Biochemist: A cysteine in a loop marks an otherwise helical site on our target, a glutaredoxin domain-containing protein from a Clostridiales bacterium.

The target is: MKINIEKAVDITNTCLCCNTIKEIEEKLKEYNEKNKTEYTLEIKCFLYTTNDCGICALAKNLIKSQNLKIQVIHAESDQQIEYLRENNVHSFPALEIKAGEKTEFITGSEAGAYIASNMSKFK

The starting minibinder is: MSFEEYMQTPEYKRYAAEKDEVIRLALKYLKELGLDSEERKQFVINLLNAAFMEFIFEQWAKAN

Modelled complex:
């Protein structure tokens, strides 16, 4: 049974993009042992894409070929566009790394490069 | 249009430039992480080029 990890990320007080999942898991393990809890880490990753975007296509093909745990979203709905706008996302692709309410974005060619260089985070 | 002709189009050249930028940034990240062995660098380059070629064949097929 998985518990909502918002509290686990808050407890570790760590940057999702700046720290490895392993580092966050280690901090969470320490907390769980000290406090007799069983919080677990669950990070969800989304790649927002649009039409006529070469980097989006490159990233999508990389995700497919390497079977990465990143959900590809074609950004079409007003709700999706507004969500991105609220998070100051102005370019595609947009990689979202999310744990509950905490989220971080990497956009453009940097998103593609990040995925290629950090594939183990997404397996 | 032949595949060779497609490779001379501005569309292809834009896609190729984008791919080269991703490769350059990926190698920069590997170096910053201390993971930039020659073997690993070549693996990342080959992987990104393979993904790029799959995309390019799809674009060419749409044009033909």
């Amino acid at each position: 049974m998985k518990i909502n990890i918002e509290k686990a990320v808050d407890i570790t007080n760590t940057c999702l993009c700046c720290n490895t999942i392993k580092e966050i898991e280690e901090k969470l393990k320490e907390y769980n042992e000290k406090n007799k809890t069983e919080y677990t880490l669950e990070i969800k990753c989304f790649l927002y894409t649009t039409n006529d975007c070469g980097i989006c296509a490159l990233a999508k093909n990389l995700i497919k070929s390497q079977n990465l745990k990143i959900q590809v979203i074609h950004a079409e709905s007003d709700q999706q566009i507004e969500y991105l706008r609220e998070n100051n996302v102005h370019s595609f692709p947009a990689l979202e790394i999310k744990a509950g309410e905490k989220t971080e974005f990497i956009t453009g060619s940097e998103a593609g490069a990040y995925i290629a260089s950090n594939m183990s985070k997404f397996k | 249009m032949s595949f060779e002709e497609y490779m001379q189009t501005p569309e292809y050249k834009r896609y190729a430039a984008e791919k080269d930028e991703v490769i350059r940034l990926a190698l920069k990240y590997l170096k910053e992480l201390g993971l930039d062995s020659e073997e690993r660098k070549q693996f990342v380059i080959n992987l990104l080029n393979a993904a790029f070629m799959e995309f390019i064949f799809e674009q060419w097929a749409k044009a033909n």

Structural biologist: Every structure and outcome here is computed, with each swap's effect judged from a predicted interface rather than measured. Swaps are in the binder, and each variant is compared with the reference, the best design so far.

Biochemist: In binder helix 3, L47 lies against target L62, Q66 and M119, and L48 against target A116. Does the L47M, L48K variant gain or lose predicted affinity?

Structural biologist: It loses a great deal and cannot be placed reliably on the target. Disturbed hydrophobic packing is plausible, but this pair doesn't tell us which swap is responsible.

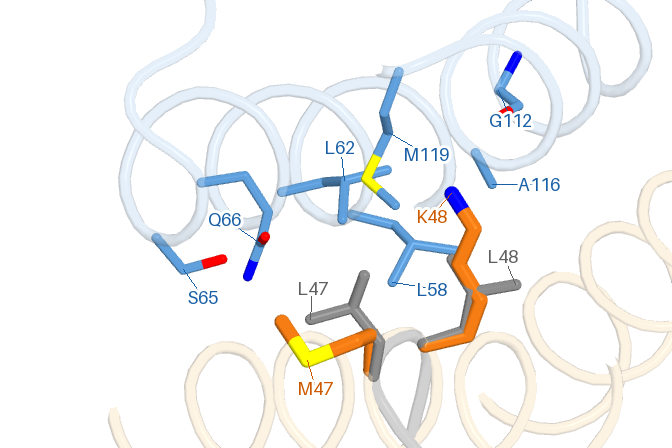
L47M and L48K overlaid on the reference pose, with old side chains gray, new ones orange, and target residues, including L62, Q66, A116 and M119, blue. Dashes in these pictures mark polar contacts in a single prediction; the text goes by what most predictions agree on, which may be fewer bonds.

Biochemist: In helix 2, E18 touches target I55, while V22 nestles among target I55, L58, S109, G112 and A113. If we make E18Y and V22F, do we lose predicted affinity?

Structural biologist: Yes, it falls sharply, and the binding position becomes uncertain. Two aromatic rings may crowd the area around target I55, or the lost charge may matter.

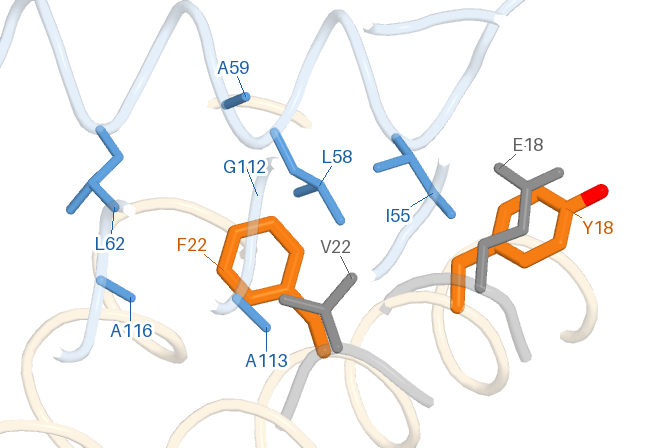
E18Y and V22F near target I55, L58, G112 and A113.

Biochemist: How does E18I alone, at that contact with target I55, alter the interaction?

Structural biologist: The predicted interaction is greatly diminished, with no dependable contacts to inspect. Although its target neighbour is hydrophobic, this position seems to need glutamate's charge or polarity.

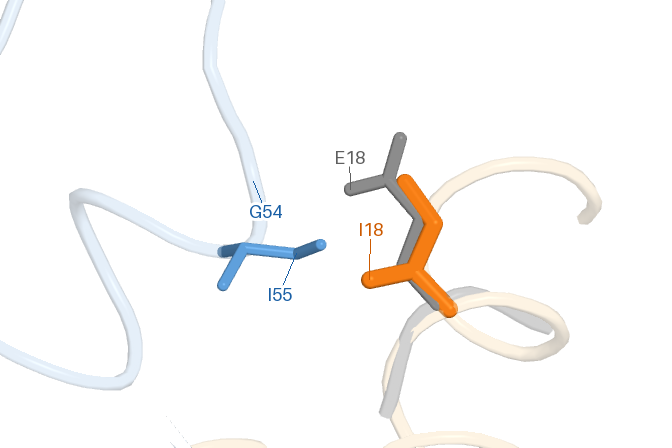
E18I overlaid on the reference pose beside target G54 and I55.

Biochemist: Binder E21 only grazes target S109. Is E21V a gain, a loss or neutral for predicted binding?

Structural biologist: A large loss, leaving no trustworthy arrangement. So faint a contact doesn't explain it; perhaps the negative charge helps, or glutamate supports the helix.

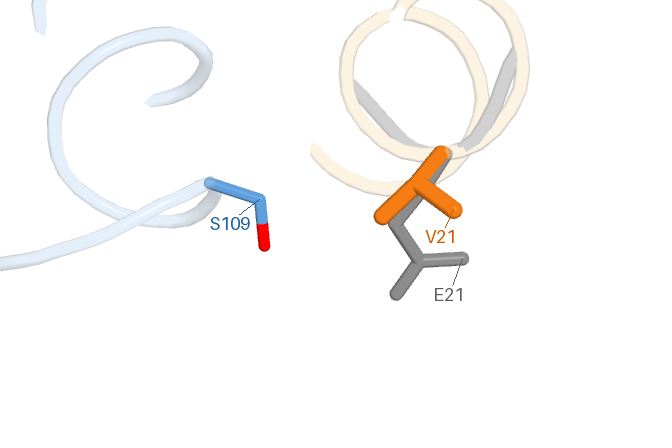
E21V overlaid on the reference pose beside target S109.

Biochemist: Take L48K by itself, replacing the leucine against target A116. Does predicted affinity rise or fall?

Structural biologist: It falls steeply, and the binder finds no convincing position. This swap suffices to do the damage, probably by putting a charge into a hydrophobic patch.

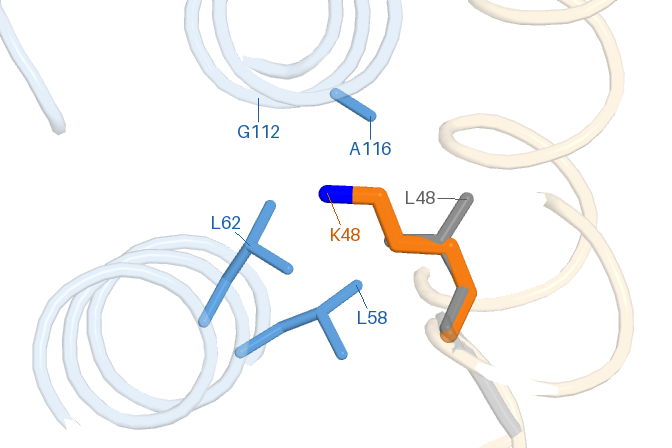
L48K overlaid on the reference pose among target L58, L62, G112 and A116.

Biochemist: If we combine E18R and L48A, changing the contacts with target I55 and A116 respectively, do we lose predicted affinity?

Structural biologist: Yes, heavily, and the complex is poorly defined. Reversing a charge and shortening a hydrophobic side chain could each contribute.

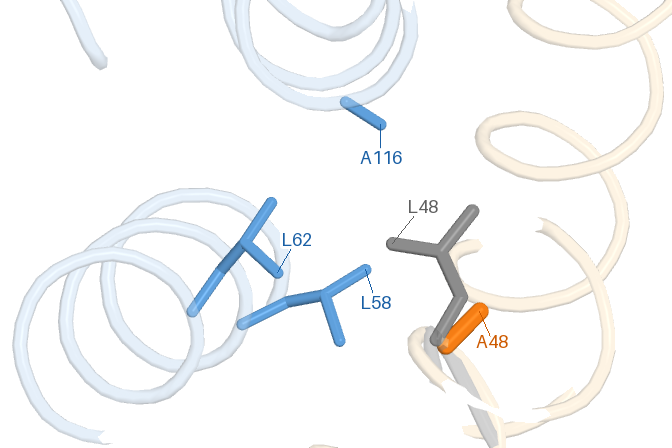
L48A overlaid on the reference pose near target L58, L62 and A116.

Biochemist: What does pairing E18I with L47F do? The glutamate meets target I55, and the leucine meets target L62, Q66 and M119.

Structural biologist: The modelled interaction is much diminished, and its geometry is unreliable. E18I already does that alone, so we learn only that phenylalanine doesn't rescue it.

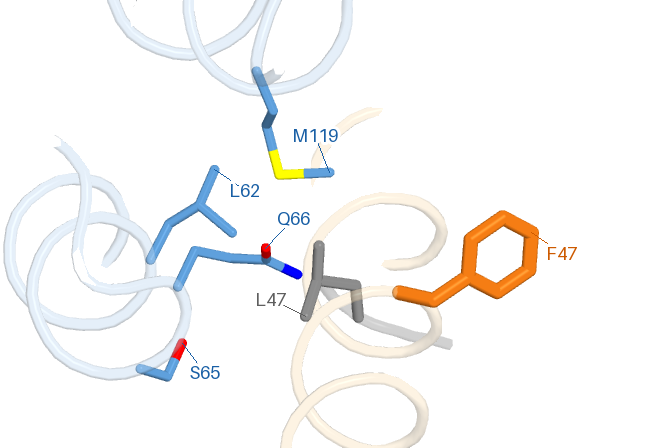
L47F beside target L62, S65, Q66 and M119.

Biochemist: Neither M7 in binder helix 1 nor R14 in helix 2 touches the target consistently. How would you label M7Q with R14K?

Structural biologist: A large predicted gain, and both swaps enter the reference. Neither new residue makes a persistent contact, and binder A26 loses its backbone hydrogen bond to target S117. The contacts don't explain this improvement, and neither swap can claim it alone.

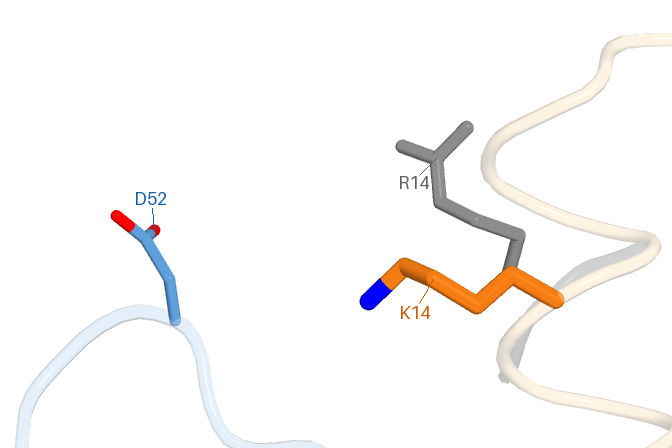
R14K with target D52.

Biochemist: Back to binder E21, at the fringe of target S109. Does E21R gain or lose predicted affinity?

Structural biologist: It loses severely, with no credible placement. Arginine suits helices yet fails as valine does, so the missing negative charge is the likelier common cause.

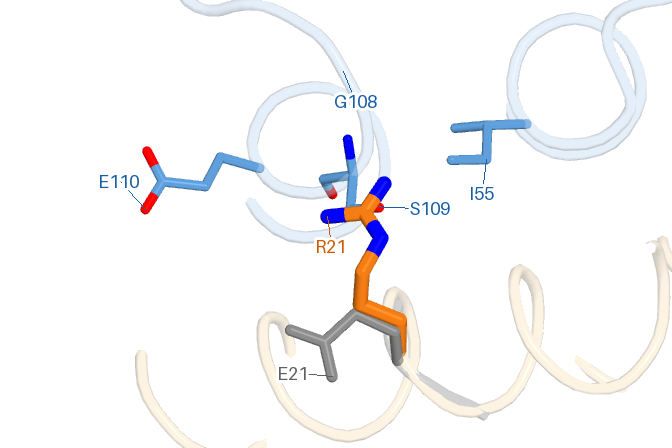
E21R overlaid on the reference pose near target I55, S109 and E110.

Biochemist: If we make E18L, again replacing the glutamate against target I55, does predicted affinity suffer?

Structural biologist: Yes, greatly, and the new contacts can't be trusted. Leucine favors helices more than isoleucine does, yet both fail, which again suggests a need for the acidic group.

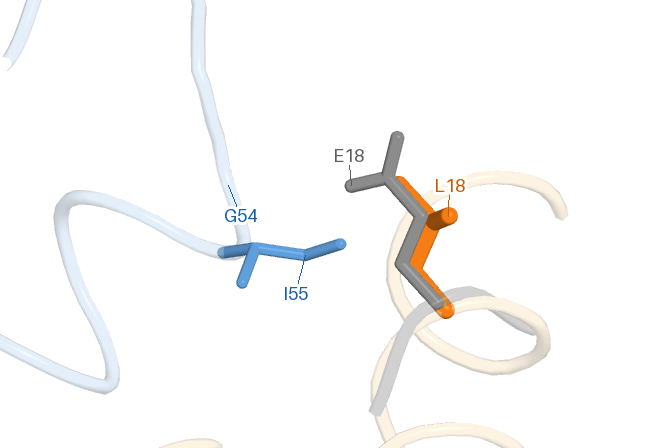
E18L overlaid on the reference pose next to target G54 and I55.

Biochemist: In helix 2, K19 rests on target L58, and L33 brushes target S117 and N118. How do K19F and L33G together alter the interaction?

Structural biologist: They leave its predicted strength about the same, so neither is kept. Binder F19 still meets target L58, while G33 has no lasting contact. Binder F43 and V44 pick up target M119 and A116, but binder V22 and A51 lose packing against target G112 and N61. These changes may cancel.

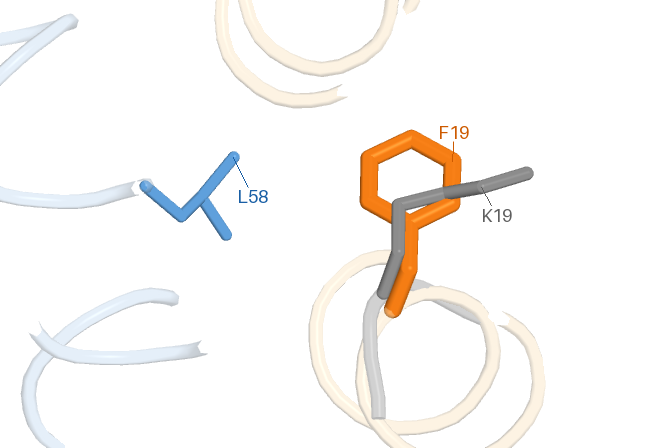
K19F beside target L58.

Biochemist: L33N changes that light touch on target S117 and N118, and L47K replaces the leucine against target L62, Q66 and M119. Together, are they a gain, a loss or neutral?

Structural biologist: A large predicted loss, without a well-defined complex. I suspect the cost of burying lysine against hydrophobic residues, though the asparagine could contribute.

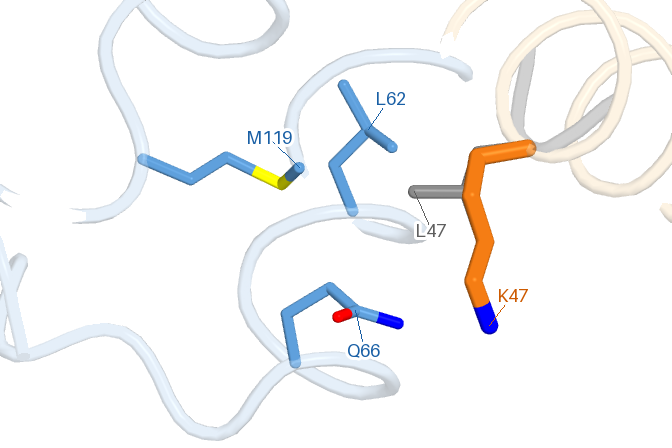
L47K overlaid on the reference pose near target L62, Q66 and M119.

Biochemist: F55 in binder helix 3 covers target G54 and A57. Tell me whether F55Y gains or loses predicted affinity.

Structural biologist: It gains, and becomes the reference. Y55 covers the same residues, and binder F43 gains contact with target M119. The ring probably still fits over those small residues while its hydroxyl suits the surrounding water; no new hydrogen bond to the target appears.

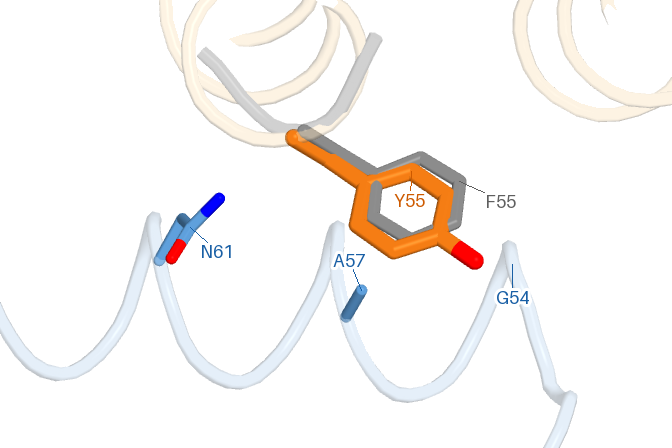
F55Y with target G54, A57 and N61.

Biochemist: Binder V22 sits among target I55, L58, S109, G112 and A113. If we make V22M, do we lose predicted affinity?

Structural biologist: No, it is roughly kept, and the reference retains valine. M22 holds those contacts except S109, while target L58 gains binder K19 and loses binder L48. Methionine's flexibility may let it fit without adding any advantage.

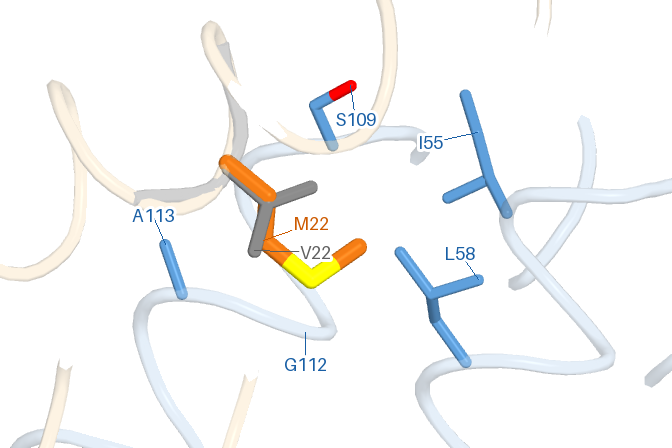
V22M among target I55, L58, S109, G112 and A113.

Biochemist: How does L33Q, replacing the leucine that skims target S117 and N118, alter the interaction?

Structural biologist: The predicted interaction is enhanced, and the swap is carried forward. Q33 hydrogen-bonds to the backbone of target S117, although binder A51 loses contact with target L58. Glutamine's reach and amide group probably turn a marginal contact into a specific one.

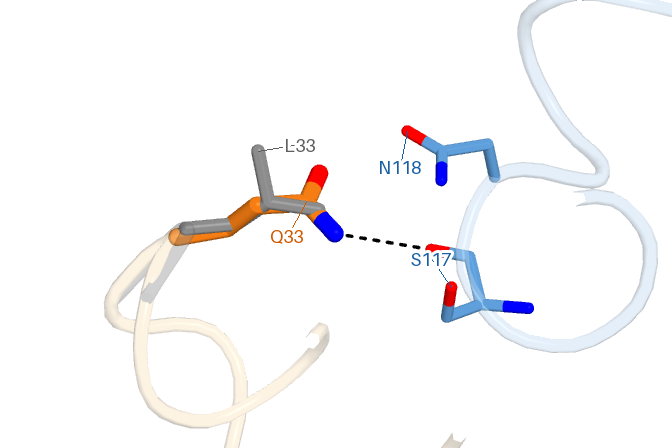
L33Q beside target S117 and N118.

Biochemist: Binder E54 now leans on target N61. Would you label E54Q a gain, a loss or neutral?

Structural biologist: A predicted loss, so glutamate stays. Q54 still touches target N61, which points to charge as the cause. In the starting model E54 forms a salt bridge with target K64, and a looser attraction may persist in the reference.

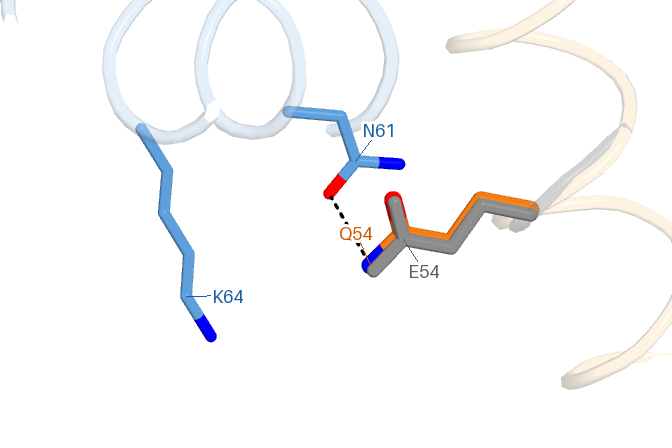
E54Q near target N61 and K64.

Biochemist: Which design comes out best overall?

Structural biologist: The one carrying M7Q, R14K, L33Q and F55Y. It is predicted to bind far better than the start, with a confidently modelled interface.

Its sequence is: MSFEEYQQTPEYKKYAAEKDEVIRLALKYLKEQGLDSEERKQFVINLLNAAFMEYIFEQWAKAN

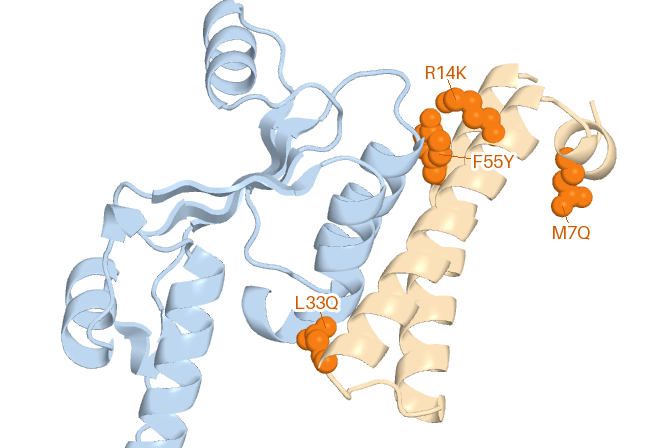
The final complex, with the target pale blue, the binder pale orange, and side chains that differ from the start as orange spheres.

Biochemist: So what does this target want from a binder?

Structural biologist: The predictions favor two helices presenting a hydrophobic face. On binder helix 2, V22 fits among target I55, L58 and A113, where methionine is also tolerated, and Y15, L25, A26, Y29 and L30 extend the surface. On helix 3, L48 meets target L58 and A116, L47 meets target L62, and both L47 and F43 reach target M119.

Around that core, they favor tyrosine at binder position 55 over target G54 and A57, glutamine at 33 for the target's S117 backbone, and glutamates at binder positions 18, 21 and 54. Binder Q7 and K14 are favored as a pair, for reasons the contacts don't reveal.

They argue against lysine at binder position 48. Leucine is also the safest choice at 47, though its replacements only appear alongside other swaps. Finally, they discourage trading away those glutamates, even where one lies beside a hydrophobic residue or hardly reaches the target.